User: Which surface does this minibinder cover on its target, a response regulatory domain-containing protein from Flavobacteriales?

Target: MEILVVDDNKDICQLIENILLSEGYDVESCFNPLQFSSIIKDHKPKLIITDLLMSGYDGRTLTKEIKGNAETESIKIMMMSAHPDAKKLSEKAGVDDFLTKPFEIDDLVSKVEFLLK

Starting binder: SMSPEARRFRDKNLALLDRIQHWLNKEASPALQQEIAAFVAEMKAILRTTPGLAIRAVRREILSGFLDGFQDLHMRAAAEAEERRAAQQ

Co-folded model of the target and the binder:
């Protein structure tokens, strides 16, 4: 896949997946934090879309792990959150872009397009 | 009469709407549950009445409506739940 969506909320992940598939992207979702690392290594996506706070897992930890490894540091990361302070916290973790909830479909699609240039 | 692609899109999103309703109802008051049901019914009607030939042309608009409604209702349900928790303290 080209894009991996990482969130423990299956309903928003499937909606985001449906949106991006309808735009022609190769997209898959992962709902289990225990599988993130192996899926990323096996498939090497170009973009990861992750929630900041997931049950049992912090999206910032995922970001630091990706950006701190030479084999994966080129992977683009977009962080999602409803909290305004989350943008600043995400910037410290090294994310490539941020998507504040609630978001518009056009904003999601344009940010993905820009990141995958 | 409907392409396999259009039928998969419709069936997938009809099922998604049922899961959205179930999930949102967990935190929602009875009044908000009525609004959630109305939203889901409206979105299902759009899926069921959109001609299969038109699906490709309008699927982004359909999904935009889902996204907007889901996010609004989720925020309102969360706000109601927070108010209830605060009132019980």
């Amino acid at each position: 896949m080209e894009i991996l969506v990482v969130d423990d909320n299956k309903d928003i992940c499937q909606l985001i997946e449906n949106i991006l598939l309808s735009e022609g992207y190769d997209v898959e979702s992962c709902f289990n934090p225990l599988q993130f690392s192996s899926i990323i290594k096996d498939h090497k996506p170009k973009l990861i879309i992750t929630d900041l706070l997931m049950s049992g897992y912090d999206g910032r930890t995922l970001t630091k792990e990706i950006k701190g490894n030479a084999e994966t540091e080129s992977i683009k990361i977009m962080m999602m959150s409803a909290h305004p302070d989350a943008k600043k916290l995400s910037e410290k973790a090294g994310v490539d872009d941020f998507l504040t909830k609630p978001f518009e479909i056009d904003d999601l699609v344009s940010k993905v397009e820009f990141l995958l240039k | 009469s409907m392409s396999p692609e259009a039928r998969r899109f419709r069936d997938k999103n009809l099922a998604l709407l049922d899961r959205i309703q179930h999930w949102l109802n967990k935190e929602a008051s009875p009044a908000l549950q009525q609004e959630i049901a109305a939203f889901v019914a409206e979105m299902k009607a759009i899926l069921r009445t959109t001609p299969g030939l038109a699906i490709r042309a309008v699927r982004r608009e359909i999904l935009s409506g889902f996204l907007d409604g889901f996010q609004d209702l989720h925020m309102r349900a969360a706000a109601e739940a927070e108010e209830r928790r605060a009132a019980q303290q």

Advisor: It lays its first and third helices across two target helices and the neighboring loops, a patch of nonpolar, polar and acidic side chains. All structures and outcomes here are model-based predictions, untested by experiment. Each candidate is a mutated binder compared with the parent, the best design up to that point.

User: Could S64->F cost the binder some of its grip on the target?

Advisor: Yes, the predicted grip loosens sharply. S64, on the binder's third helix, rests against target I105. The candidate cannot be placed reliably, so it is only an inference that a rigid aromatic ring fits poorly here. The parent keeps serine.

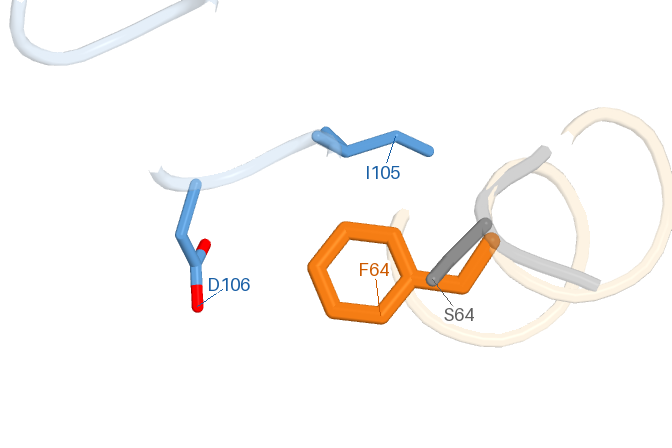
S64->F is shown near target I105 and D106, with the old side chain gray, the new one orange and target residues blue. These views use one predicted model apiece and draw its polar contacts as dashes; only those that persist from model to model count as bonds in the text.

User: Tell me if N13->T compromises binding.

Advisor: No, predicted binding is intact. Threonine preserves this first-helix position's hydrogen bond to target N18, suggesting that either small polar side chain serves. Binder L16 gains contact with target Q14 while binder K12 leaves target N18. The parent stays.

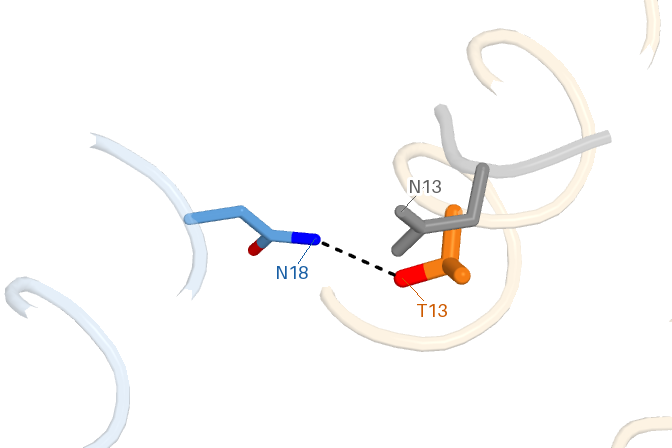
N13->T is shown beside target N18.

User: Which direction does binding move with Q71->V?

Advisor: Steeply downward in the prediction, so glutamine stays. From the third helix, Q71 lies against target P102 and hydrogen-bonds to the backbone of target F103. Valine's short, nonpolar side chain cannot make that bond, a likely cause, though the candidate has no dependable structure.

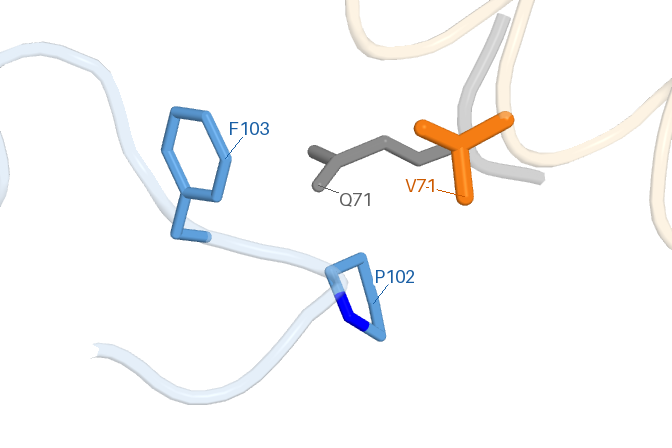
Q71->V is shown with target P102 and F103.

User: Could D68->N loosen the binder's hold?

Advisor: No, the modelled hold stays about as before. Third-helix D68 sits near target E104, which is also negative. Asparagine removes that pairing but only grazes target F103 and E104, while binder R60 trades packing against target E23 for I105. The repulsion apparently costs little, and the parent is unchanged.

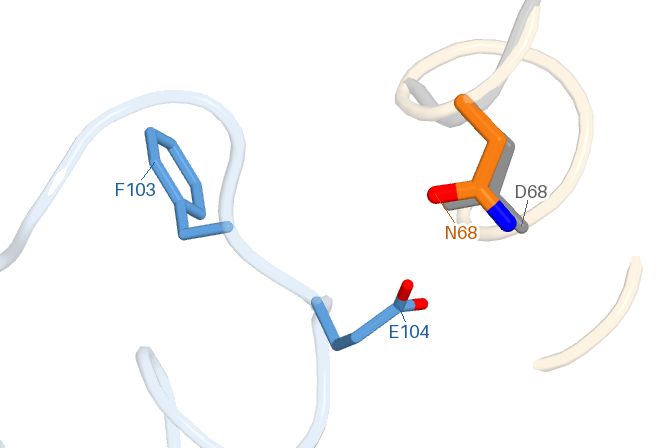
D68->N is shown with target F103 and E104.

User: Tell me if R59->K weakens binding.

Advisor: No, binding is expected to remain about level. Third-helix R59 leans on target S22 and hydrogen-bonds to its backbone. Lysine hardly reaches that residue, which suggests these contacts contribute little. The parent retains arginine.

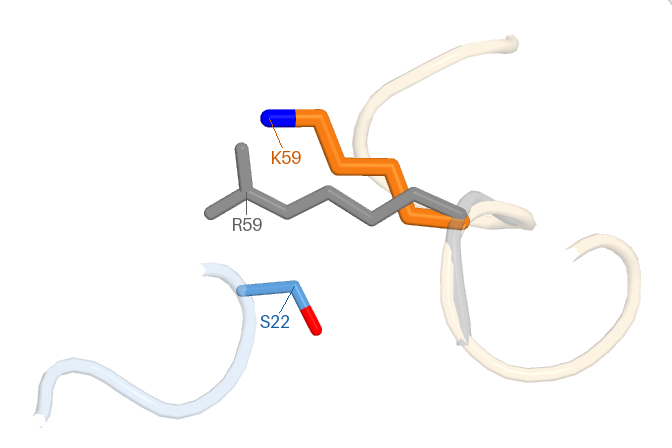
R59->K is shown beside target S22.

User: Which way does binding go with D68->R?

Advisor: Nowhere; predicted binding stays flat. Arginine replaces the like-charge pairing with a salt bridge to target E104, and binder L67 also meets that glutamate. The contacts look better without improving the outcome, perhaps because water competes for these charges. The mutation is not kept.

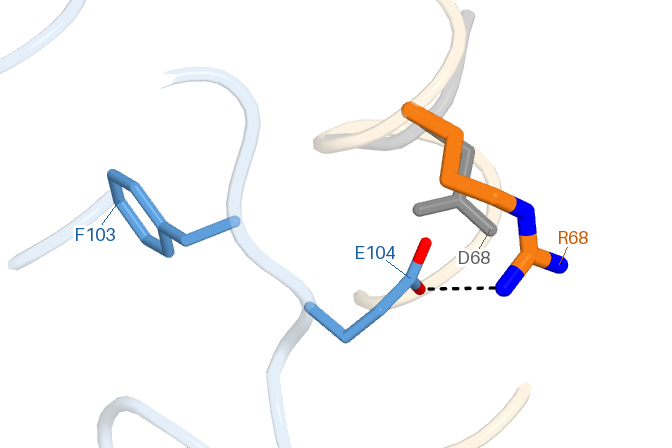
D68->R is shown with target F103 and E104.

User: Could L67->E cost the binder some grip?

Advisor: Yes, the computed grip is far weaker. Third-helix L67 nestles among target L15, F103 and I105. No trustworthy placement emerges for the candidate, but burying a charge among those nonpolar groups would probably be costly. Leucine stays.

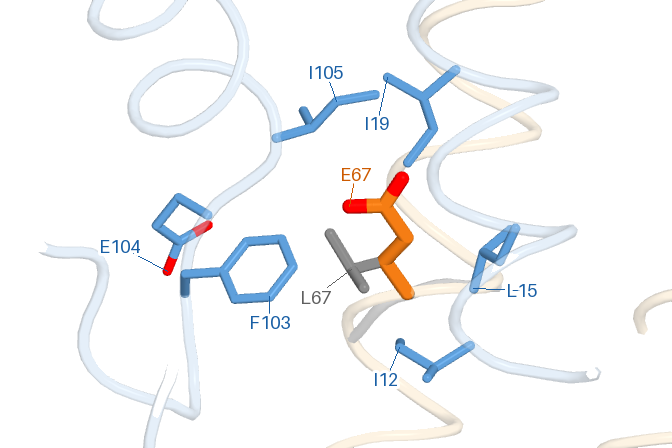
L67->E is laid onto the parent's pose near target L15, I19, F103 and I105.

User: Tell me if L67->I compromises binding.

Advisor: Yes, predicted binding is compromised, though less than with glutamate. Its placement is also uncertain. Isoleucine is nonpolar but branches closer to the backbone, so leucine's fit against target L15, F103 and I105 may depend on shape too. The parent stands.

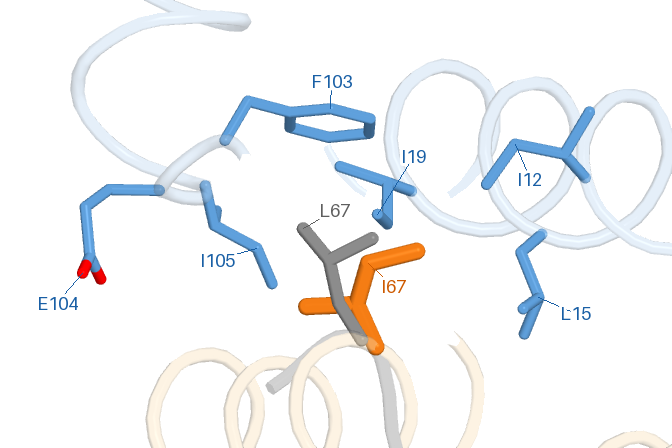
L67->I is shown near target L15, I19, F103 and I105.

User: Which direction does binding move with R19->S?

Advisor: Upward, by prediction, and this candidate becomes the parent. First-helix R19 forms a salt bridge with target D11 and a hydrogen bond with target Q14. Serine hydrogen-bonds to D11 instead, while binder L16 and I20 settle against target Q14 and D11, respectively. The shorter side chain may let the helix sit more snugly.

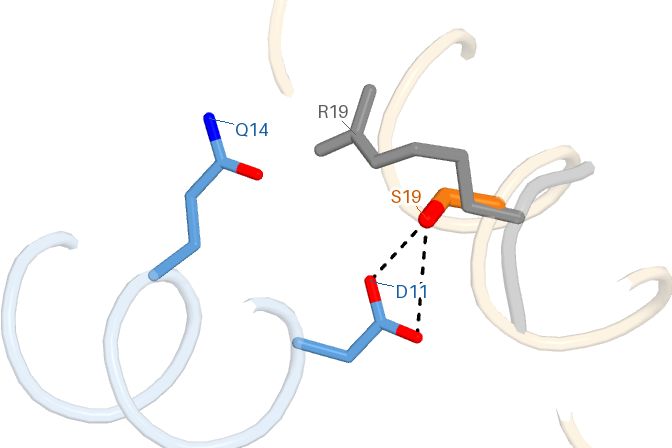
R19->S is shown with target D11 and Q14.

User: Could W23->N weaken the binder's grip?

Advisor: No, the predicted grip tightens greatly. The bulky first-helix tryptophan only brushes target N9 and D11, whereas asparagine hydrogen-bonds to D11. A compact amide probably suits this polar edge better than a large ring. The new parent carries R19->S + W23->N.

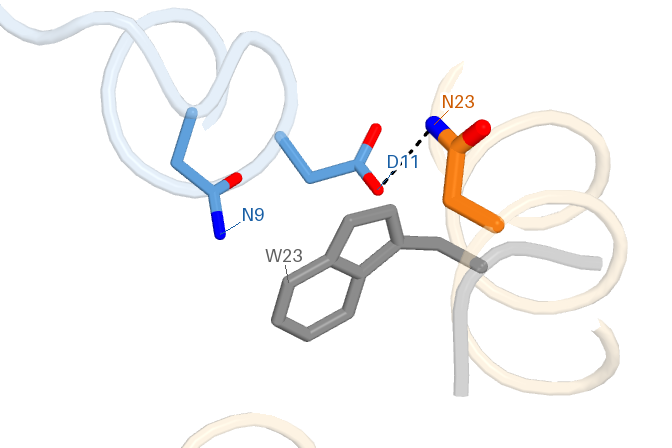
W23->N is shown with target N9 and D11.

User: Tell me if R59->K compromises binding in this parent.

Advisor: No, modelled binding is intact. Lysine again gives up the packing and backbone hydrogen bond at target S22, so these seem dispensable in this background too. The mutation is not carried forward.

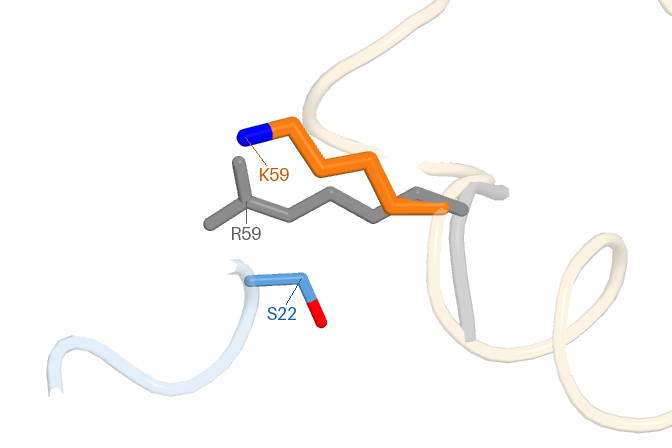
R59->K is shown next to target S22.

User: Which way does binding shift with L63->V?

Advisor: Downward, the prediction says, so leucine stays. Both side chains touch target N18 and I19 from the third helix, but the neighbors suffer with valine. Binder R59 loses its bond to the backbone of target S22, binder R60 leaves target V109, and binder L67 leaves target L15. The shorter, branched residue may alter how the helix sits.

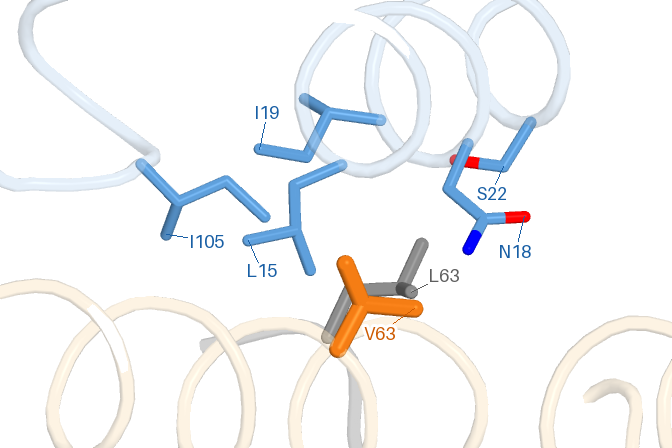
L63->V is shown near target L15, N18, I19 and S22.

User: Could S64->R cost the binder some of its hold?

Advisor: No, the computed hold tightens, and the mutation joins the parent. Arginine keeps serine's contact with target I105 and adds a salt bridge to target D106. Binder F9, N13 and R56 gain packing against target S22, N18 and E23, respectively, while binder L63 leaves N18. Unlike the phenylalanine in an earlier parent, arginine is flexible and positive, which may explain why its bulk is accepted.

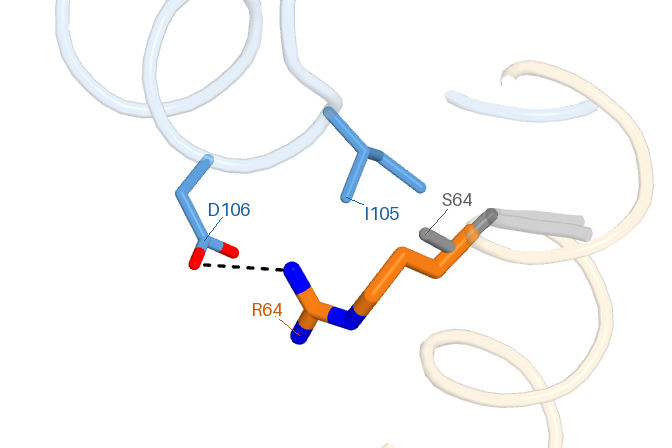
S64->R is shown with target I105 and D106.

User: Tell me if I20->H impairs binding.

Advisor: Yes, predicted binding suffers. First-helix I20 rests on target D11; histidine keeps that contact, adds a hydrogen bond to it and reaches target L15. Other contacts form too, but binder F9, N13 and L16 lose packing against target S22, N18 and D11, respectively. That rearrangement may outweigh the new bond, and isoleucine stays.

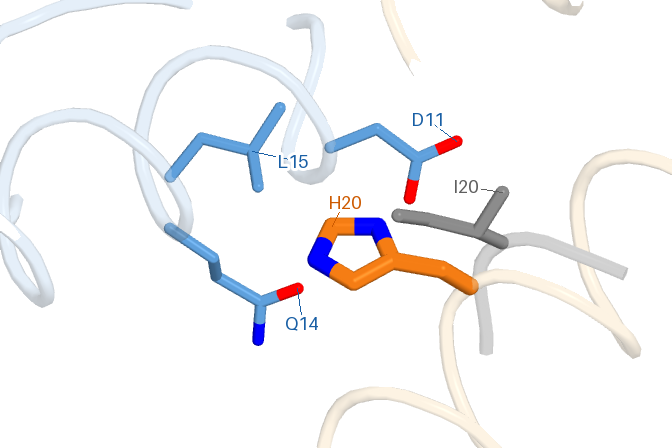
I20->H is shown with target D11, Q14 and L15.

User: Which direction does binding move with R56->H?

Advisor: Nowhere much; it is predicted to stay flat. Both side chains lie against target E23 from the third helix, and histidine adds a hydrogen bond to it. That bond may merely offset the loss of arginine's positive charge. The parent is unchanged.

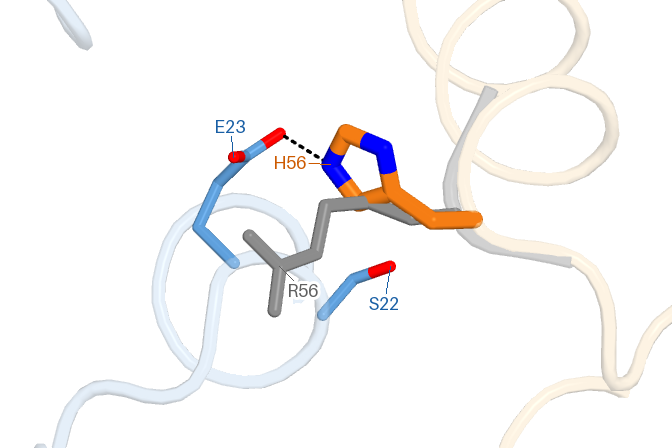
R56->H is shown with target S22 and E23.

User: Could F70->V loosen the grip?

Advisor: Yes, the modelled grip loosens severely. Third-helix F70 spans target D11, I12 and L15, while valine reaches only L15. First-helix contacts also shuffle, with binder K12 gaining target N18 and binder F9 losing target S22. Valine is probably too small to cover this patch, and phenylalanine remains.

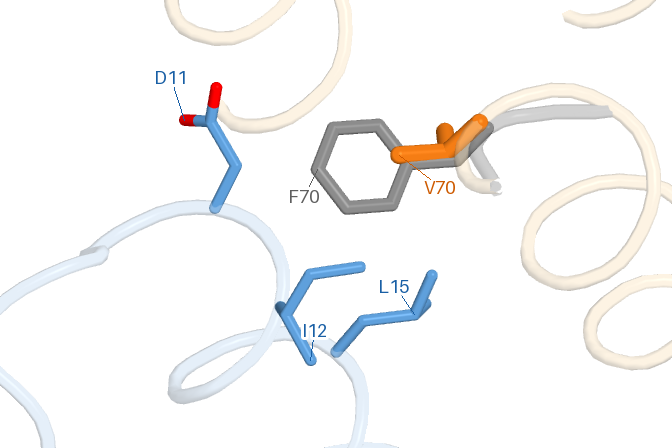
F70->V is shown with target D11, I12 and L15.

User: Tell me if F9->L compromises binding.

Advisor: No, expected binding is about the same. Leucine keeps this first-helix position's contact with target S22 and adds target L21. Binder K12 meets target N18, and binder R56 hydrogen-bonds to the backbone of target E23. Either nonpolar residue seems adequate, and the parent stays.

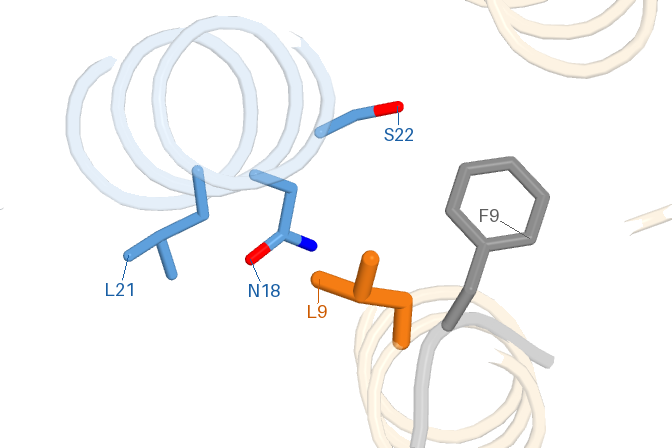
F9->L is shown with target N18, L21 and S22.

User: Which design ranks highest overall?

Advisor: The one carrying R19->S + W23->N + S64->R, which ranks far above the start and has a confidently predicted interface.

Its sequence: SMSPEARRFRDKNLALLDSIQHNLNKEASPALQQEIAAFVAEMKAILRTTPGLAIRAVRREILRGFLDGFQDLHMRAAAEAEERRAAQQ

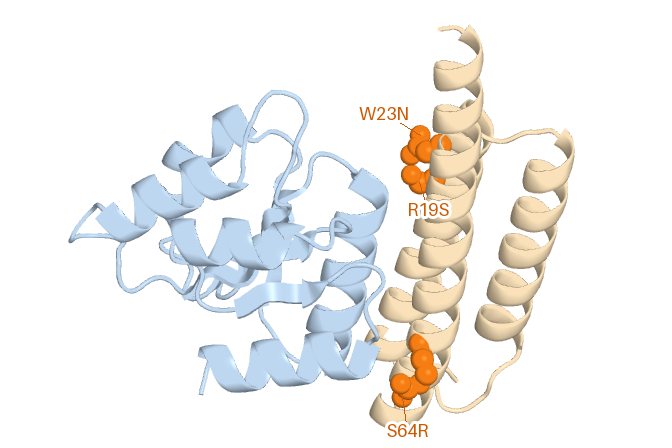
The whole complex is shown with the target pale blue, the binder pale orange and the side chains from R19->S + W23->N + S64->R as orange spheres.

User: What does this target want from a binder?

Advisor: The predictions favor a well-fitted nonpolar center, with binder L63, L67 and F70 covering target I12, L15, I19, F103 and I105, and binder Q71 bonding to the backbone of target F103. Around it, they favor small hydrogen-bonding residues at binder positions 19 and 23 facing target D11, isoleucine at binder position 20, and arginine at binder position 64 reaching target D106. Binder positions 9, 13, 56, 59 and 68 tolerate the substitutions examined.

In the binder, they argue against valine at 63, 70 or 71, glutamate or isoleucine at 67, phenylalanine at 64, histidine at 20 and tryptophan at 23. An added hydrogen bond or salt bridge does not by itself ensure stronger predicted binding, so each needs weighing against what happens to the packing around it.